An arginine on a loop of MJ0206, an uncharacterized protein from Methanocaldococcus jannaschii, stands out in the site considered here: in the starting model, both CDR1 and CDR3 of a 121-residue nanobody reach it.

Target sequence: MEFIIKAKGHKNVSATHKTTLEITKEDYLTPTGHCIIGIDADKSMTDFSEEFKEKLRNAKKIIVEIEVEGIKDTIIGEGHKDLILNHPTDMVIRKSNYICPRTLMINANKSAKDINREIVKKLKEGKELIFKIIV

Starting nanobody: QVQLVESGGGMVQPGGSLRLSCAASGFTFGSYDMSWVRRAPGKGPEWVSTIFKGTDSTSYAESVEGRFTISRDNAKNTLYLQMNSLKPEDTALYYCAKEPEYATDSDYDYWGQGTQVTVSS

A model of the two together, with the target as the first chain:
Amino acid sequence: MEFIIKAKGHKNVSATHKTTLEITKEDYLTPTGHCIIGIDADKSMTDFSEEFKEKLRNAKKIIVEIEVEGIKDTIIGEGHKDLILNHPTDMVIRKSNYICPRTLMINANKSAKDINREIVKKLKEGKELIFKIIV
Amino acid sequence: QVQLVESGGGMVQPGGSLRLSCAASGFTFGSYDMSWVRRAPGKGPEWVSTIFKGTDSTSYAESVEGRFTISRDNAKNTLYLQMNSLKPEDTALYYCAKEPEYATDSDYDYWGQGTQVTVSS
Repeated sequence: MEFIIKAKGHKNVSATHKTTLEITKEDYLTPTGHCIIGIDADKSMTDFSEEFKEKLRNAKKIIVEIEVEGIKDTIIGEGHKDLILNHPTDMVIRKSNYICPRTLMINANKSAKDINREIVKKLKEGKELIFKIIV
Repeated sequence: QVQLVESGGGMVQPGGSLRLSCAASGFTFGSYDMSWVRRAPGKGPEWVSTIFKGTDSTSYAESVEGRFTISRDNAKNTLYLQMNSLKPEDTALYYCAKEPEYATDSDYDYWGQGTQVTVSS
């Protein structure tokens, strides 16, 4: 089962946060948003069906594929029964096991600092980001 | 400097009600998500409820939904938690927490000192 979100880069994307990666429906990014890789997302976790939320909560493996202009990167992490999955604008991939309304998945193998720097360069130019969640 | 001060805890019998308050200062209160988090004896932190910036929409842990109501008054910089139909398992130290603007991978940015809620006969 998969869910696709489209977002945009921004000149302030640094993608330097060591433990998280985030996308948001909000239309701004300041230089301190080191975890943000995409803004103006067309969907949030409030758009997940209850079936999709249950699959995420029960998943031993969640795959996120990010793509910018044909260049892809893959992030693998875990679900958890306590995932809330209801933040109205934000979703966060975490290397830790911390769960809050923003948390999409935990124990991820990559954070913002770990994604392909060619992708980050294109995101700084404002290019479109495709964020695909596979469970 | 961010400060959060919780109050309103106490001892109540099962089925009782309490209203917690959190006085906030040092930041633009309405610009952040705010949460209640609790620690039961011998347990780690458990998320209870969040009120989201902008629309003030709300979210609740399954264990408290229908019984607890989070709210805030942005003019008074005060967060509230109305707790009804209290159960012994609600016994905990309740913290008011400020969410960061951007995700971090640790506990909330700032916590109050907590207010104790004890539900027992």

All structures are computed, and every effect on binding is a judgment drawn from a predicted interface, not a measurement. Numbering runs sequentially along each chain and follows no antibody scheme.

That arginine is target R102, not to be confused with binder Y102. Mutations always belong to the binder, and each step is compared with the current lead, initially the starting nanobody.

Is the Y102F variant predicted to bind more strongly or more weakly than the current lead? More weakly. Binder Y102, in CDR3, rests against target L29, T32, G33 and I36 and hydrogen-bonds to the side chain and backbone of T30. With phenylalanine, the binder cannot be placed reliably. Only the hydroxyl is removed, which suggests that its bonds help anchor the loop.

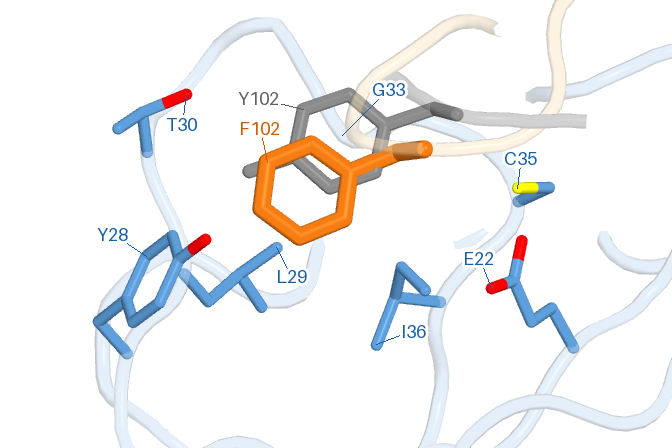
Y102F, with the old side chain in gray, the new one in orange, and target residues including L29, T30, G33 and I36 in blue. The close-ups each come from a single predicted structure, whose polar contacts are dashed; the discussion ignores those that don't recur across predictions.

Should Y102H/T104E/S106D be considered a predicted downgrade? Yes, a downgrade. Beforehand, binder Y102 holds target T30, the backbone of binder T104 bonds to target R94, and binder S106 grazes target Y98. The variant has no dependable pose. Losing the tyrosine is a plausible cause, but these CDR3 mutations cannot be separated.

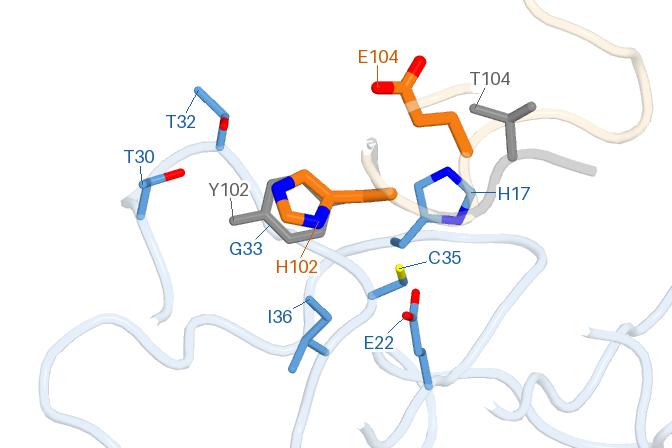
Y102H and T104E near target H17, T30, T32 and I36.

What happens to predicted affinity when T104G is introduced? It holds steady, and the lead stays. Glycine keeps the backbone hydrogen bond to target R94, so the threonine side chain appears dispensable. Elsewhere, binder E99 and D107 gain salt bridges to target R102 and R94 respectively, while binder E101 trades its backbone bond to target R102 for a bond to target Y28.

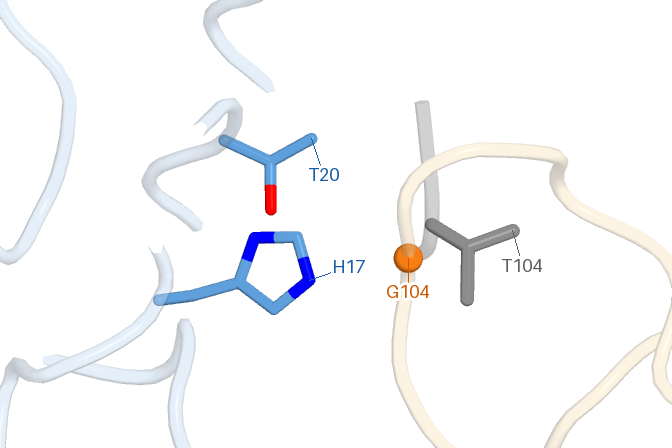
T104G beside target H17 and T20.

Which better describes Y108F in the model, a stronger binder or a weaker one? Neither; it is about equivalent and is not kept. Binder Y108, in CDR3, only brushes target Y98, and phenylalanine finds no lasting contact. This hydroxyl, at the edge of the interface, seems to contribute little.

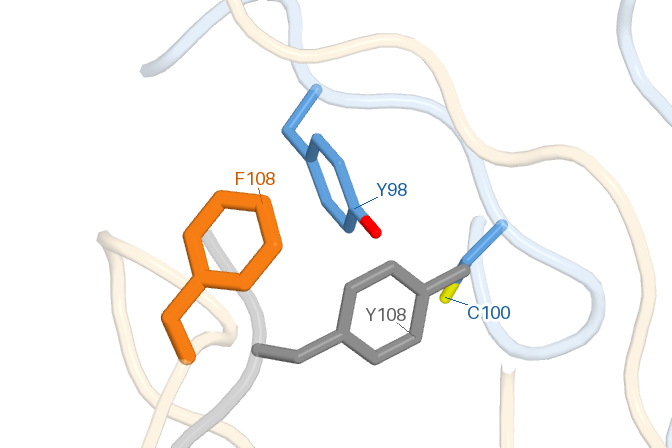
Y108F beside target Y98 and C100.

Does S59L count as a downgrade? Yes, it is predicted to be one. Binder S59, in CDR2, hydrogen-bonds to target N86, whereas the leucine variant has no convincing placement. Leucine is bulkier and its side chain cannot form that bond, so a small polar residue probably suits this spot better.

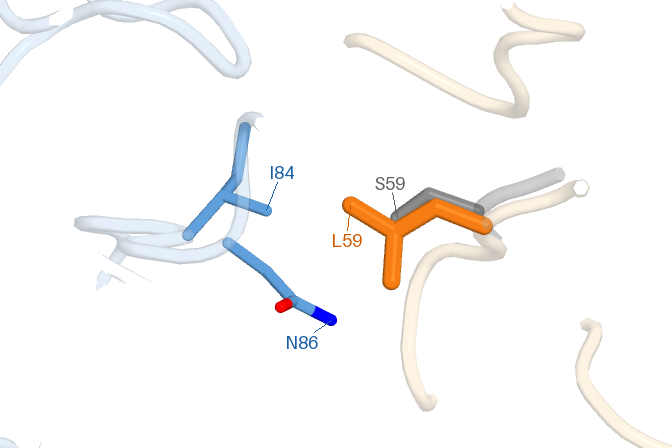
S59L near target I84 and N86.

How does computed affinity respond to T104N? It stays about level, leaving the lead unchanged. Asparagine preserves the backbone bond to target R94, again suggesting that the main chain does the work. Binder S106 settles against target Y98, while binder D105 loses its packing with target T19.

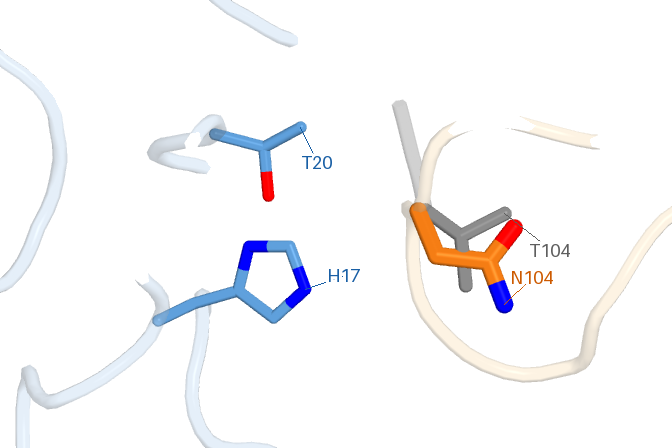
T104N with target H17 and T20.

Is E99V/E101K/T104E expected to be a stronger binder or a weaker one? A stronger one, and it becomes the current lead. Within CDR3, binder V99 skims target R102 much as glutamate did, binder K101 keeps the backbone bond to that arginine and adds a hydrogen bond to target Y28, and binder E104 retains the backbone bond to target R94. Binder D33 also gains packing against target H87, and binder K53 a salt bridge to target D90. Replacing an acid with a base at binder position 101 may suit the acidic surface around target E26, though no single mutation can claim the gain.

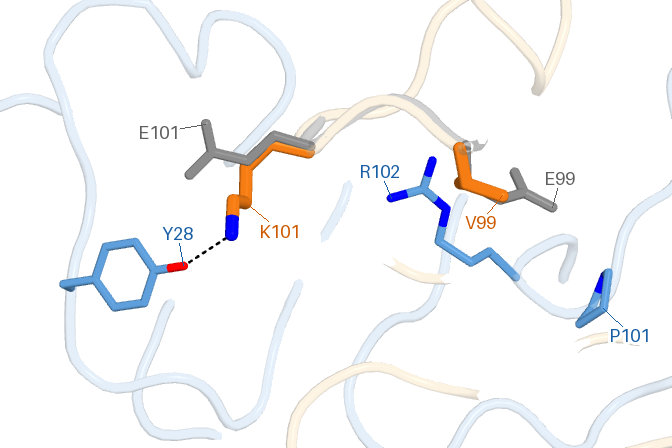
E101K and E99V with target Y28, P101 and R102.

Would F52Y/Y102G be a downgrade from this new lead? Yes, a large predicted one. Binder F52, in CDR2, lies against target H87, P88 and P101; tyrosine keeps only the last of these and bonds to target N86. Binder G102 gives up the ring's packing and the bonds to target T30, making a backbone bond to target E26 instead. The pose shifts, bringing the binder's framework against target Y98. Either mutation could be responsible.

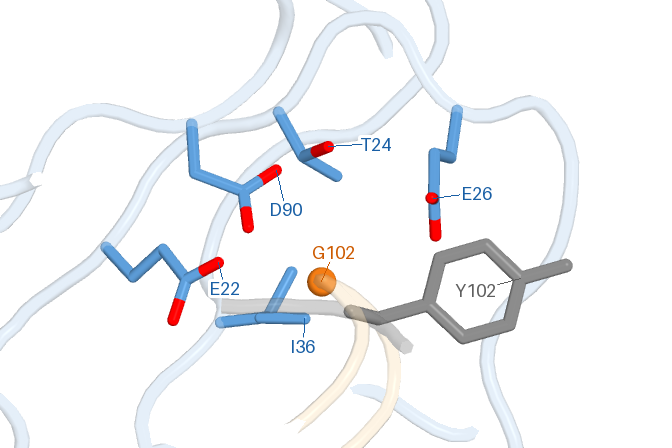
Y102G, with the old binder laid onto the new pose, near target E22, E26 and I36.

What happens to modelled affinity with A103H/Y108M? It falls. Binder A103, in CDR3, fits against target T20 and V92, with backbone bonds to T20 and E22. Histidine reaches further, to target H17, C35, R94 and R102, and binder M108 leans on target Y98. However, the alanine's backbone bonds disappear, as does the packing of binder F52 against target P101. The new contacts may come at the cost of the overall fit.

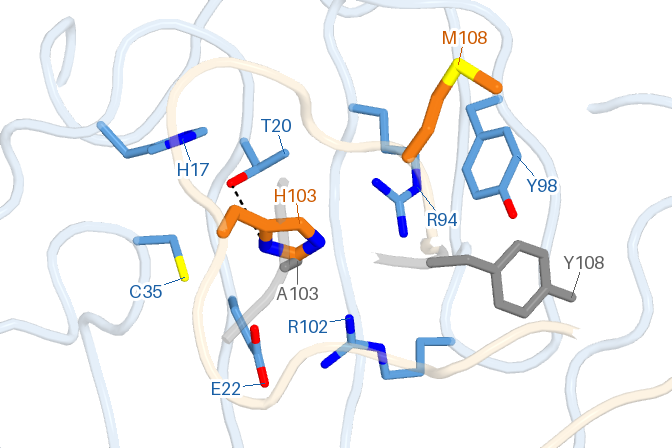
A103H and Y108M among target H17, T20, R94, Y98 and R102.

Stronger or weaker: what is predicted for D33L/E104Y/D107Q? Far weaker. In the lead, binder D33 in CDR1 hydrogen-bonds to target H87, the backbone of binder E104 bonds to target R94, and binder D107 in CDR3 forms salt bridges with target R94 and R102. No trustworthy pose remains. Removing acids that face a basic patch is a likely, though unisolated, cause.

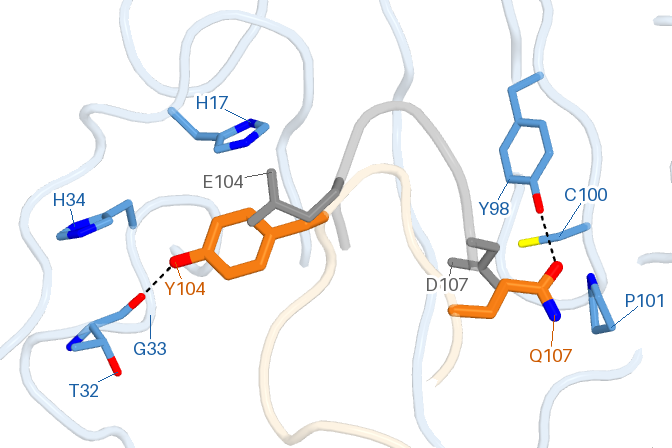
D107Q and E104Y near target H17, Y98, C100 and P101.

Should K53L/A103L/D107V be called a downgrade? Yes, a steep one by prediction. Binder K53, in CDR2, pairs with target E26 and D90, binder A103 sits against target T20 and V92, and binder D107 pairs with the target's arginines. The variant's placement is uncertain. Hydrophobic side chains cannot replace salt bridges, and leucine may also crowd the alanine's space.

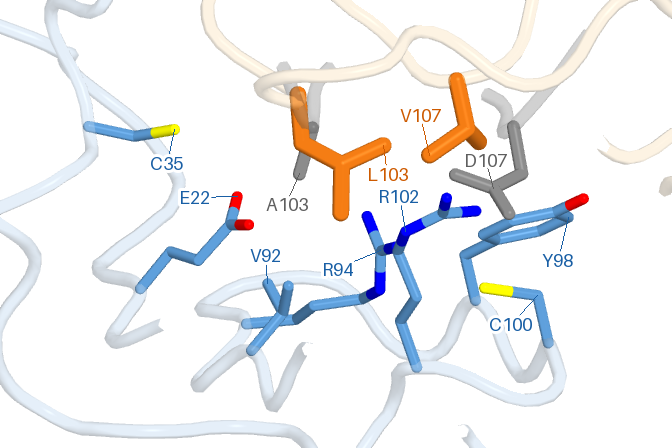
A103L and D107V with target E22, V92, R94 and R102.

What does F52V/P100W do to expected affinity? It drops sharply. Binder V52 still meets target H87 and P88 but no longer reaches P101. Binder W100, in CDR3, keeps the proline's backbone bond to target R102, while binder K53 loses its bridge to target D90. The missing phenyl ring, the added bulk or both may be to blame.

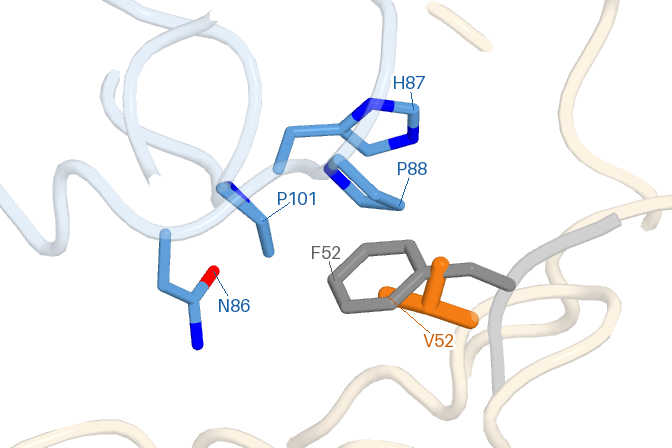
F52V beside target N86, H87, P88 and P101.

Is P100G/Y102H/S106D modelled as stronger or weaker than the current lead? Neither; it is comparable and is not carried forward. Binder G100 loses the backbone bond to target R102, binder H102 packs and bonds only with target T32, and binder D106 presses more closely on target Y98. The pose shifts, and binder framework residues P45 and W47 also meet target Y98. That packing may compensate, so losing the tyrosine is not always costly.

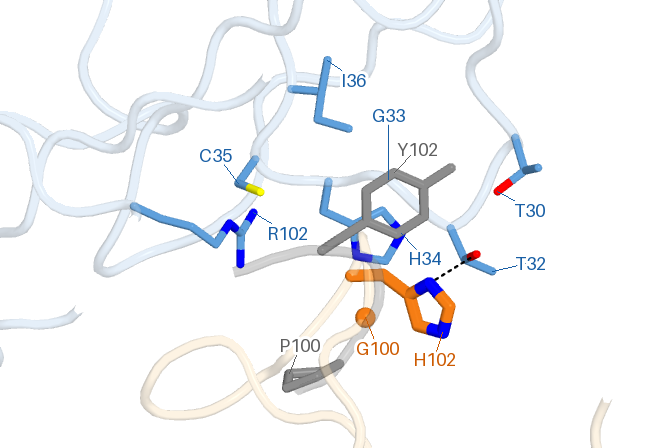
Y102H and P100G near target T30, T32, G33 and R102.

Is F52S/Y102I/A103Y a predicted downgrade? Yes, a severe one. It removes the binder rings that cover target P88 and the loop around target T30, and puts a large ring where alanine meets target V92. The model finds no reliable arrangement, and any of these changes could contribute.

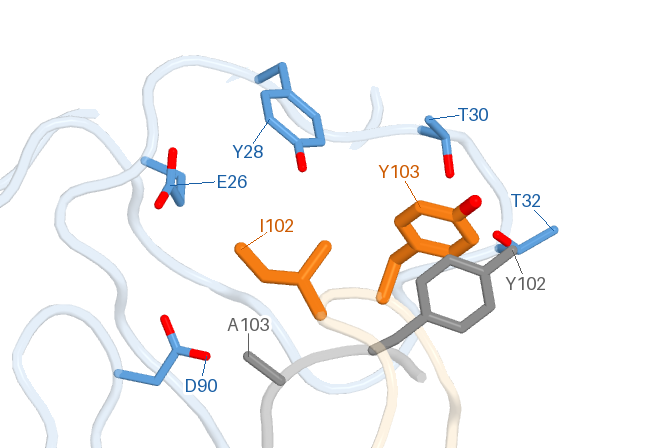
Y102I and A103Y, with the old binder laid onto the new pose, near target E26, Y28, T30 and T32.

Where does predicted affinity go with F52M/V99D? Far down. Binder F52 had covered target H87, P88 and P101, with binder V99 just reaching target R102; the variant cannot be positioned with confidence. Flexible methionine may match the prolines less well than a flat ring, but the aspartate's share is unknown.

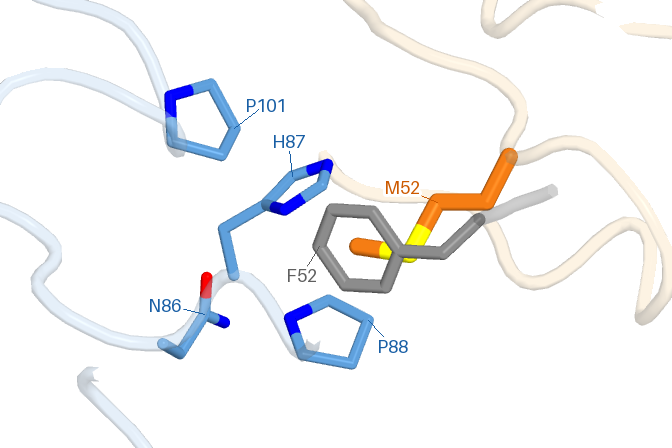
F52M with target N86, H87, P88 and P101.

Does P100S give a stronger or a weaker predicted binder? A slightly stronger one, which becomes the current lead. Serine keeps the backbone bond to target R102, while binder A103 loses its backbone bond to target T20 and binder D105 its packing with target T19. These contacts do not explain the gain.

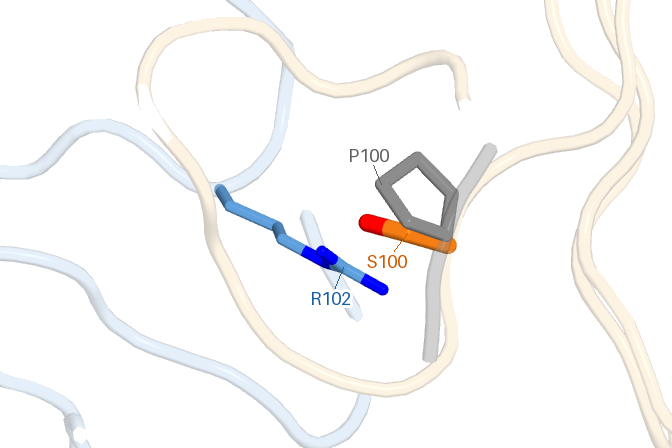
P100S beside target R102.

Should K53H/K101Y/Y102Q be regarded as a downgrade? Yes, the computed loss is large. In the lead, binder K53 bridges to target E26 and D90, binder K101 engages target Y28, and binder Y102 grips the loop around target T30. No credible pose emerges without them, perhaps because positive charge and an aromatic anchor vanish together.

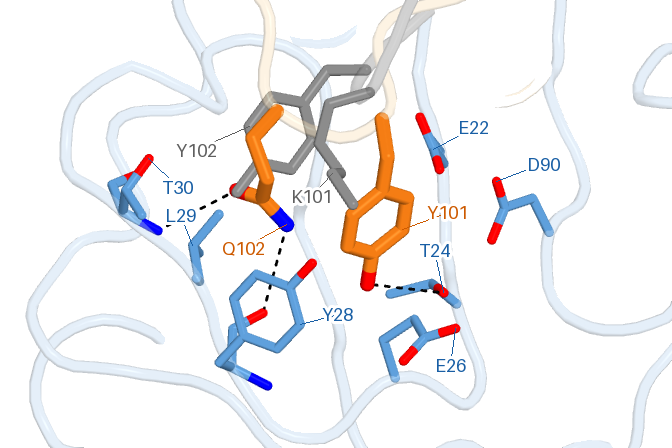
Y102Q and K101Y among target E26, Y28, L29 and T30.

What happens to computed affinity when A103N is introduced? It falls a long way. The alanine's packing with target T20 and V92 and its backbone bond to E22 give way to a backbone bond to target H17. The pose shifts, and binder S100 and K101 lose their backbone bonds to target R102. This lone mutation suggests a space that suits a small side chain, consistent with the losses in variants carrying histidine, leucine or tyrosine here.

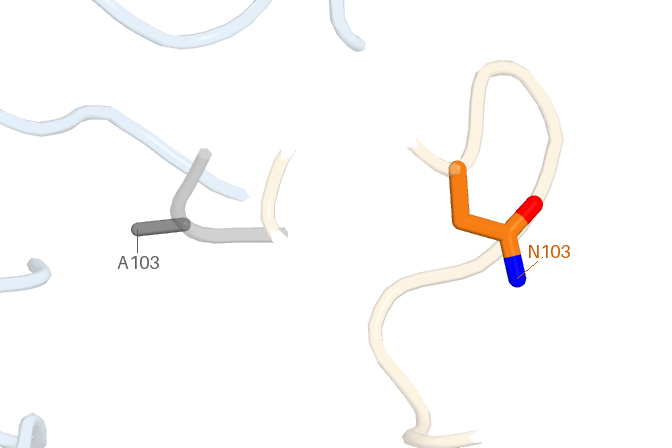
A103N, with the old binder laid onto the new pose and no target residue close enough to be drawn.

Which is expected of S100A/E104S, stronger binding or weaker? Slightly stronger, and both mutations are kept. Binder A100 and S104 preserve the backbone bonds to target R102 and R94 respectively, although the glutamate's hydrogen bond to target H17 is lost. The contacts offer no clear reason for the improvement.

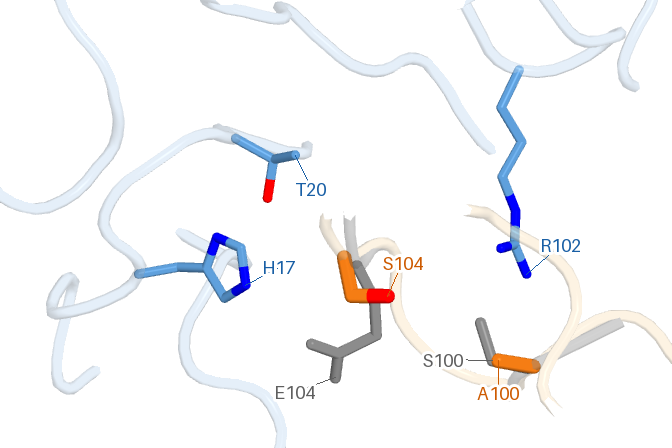
E104S and S100A with target H17, T20 and R102.

This variant, E99V/P100A/E101K/T104S relative to the start, is the best design overall. It is predicted to bind far better than the starting nanobody, with moderate confidence in the modelled interface.

Final sequence: QVQLVESGGGMVQPGGSLRLSCAASGFTFGSYDMSWVRRAPGKGPEWVSTIFKGTDSTSYAESVEGRFTISRDNAKNTLYLQMNSLKPEDTALYYCAKVAKYASDSDYDYWGQGTQVTVSS

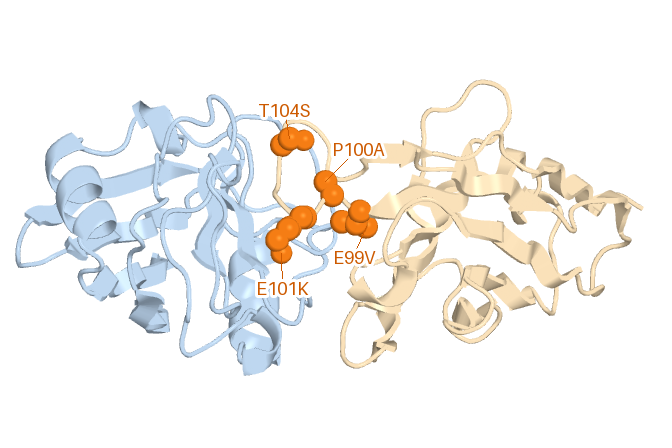
The whole final complex, with the target in pale blue, the binder in pale orange and side chains that differ from the start as orange spheres.

For this target, the predictions favor a CDR3 that bonds through its backbone to target R102, E22 and R94. Binder position 102 is best served by tyrosine, whose ring packs into the loop around target T30 and whose hydroxyl bonds to it; histidine breaks even only with other mutations in a shifted pose. Binder position 103 favors alanine. Positions 100 and 104 act mainly through the backbone and do well with small side chains, while valine at 99 and lysine at 101 are supported only in combination.

Around that core, the favored binder keeps F52 against target P88 and P101, framework W47 against target I84 and P101, and a small polar S59 beside target N86. It also offers complementary partners: binder D33 for target H87, binder D107 for the target's arginines, and binder K53 and K101 for target E26. The predictions argue against enlarging binder A103, removing the hydroxyl of Y102 or putting leucine at 59 and, on the less direct evidence of combined mutations, against replacing F52 or stripping away those charges.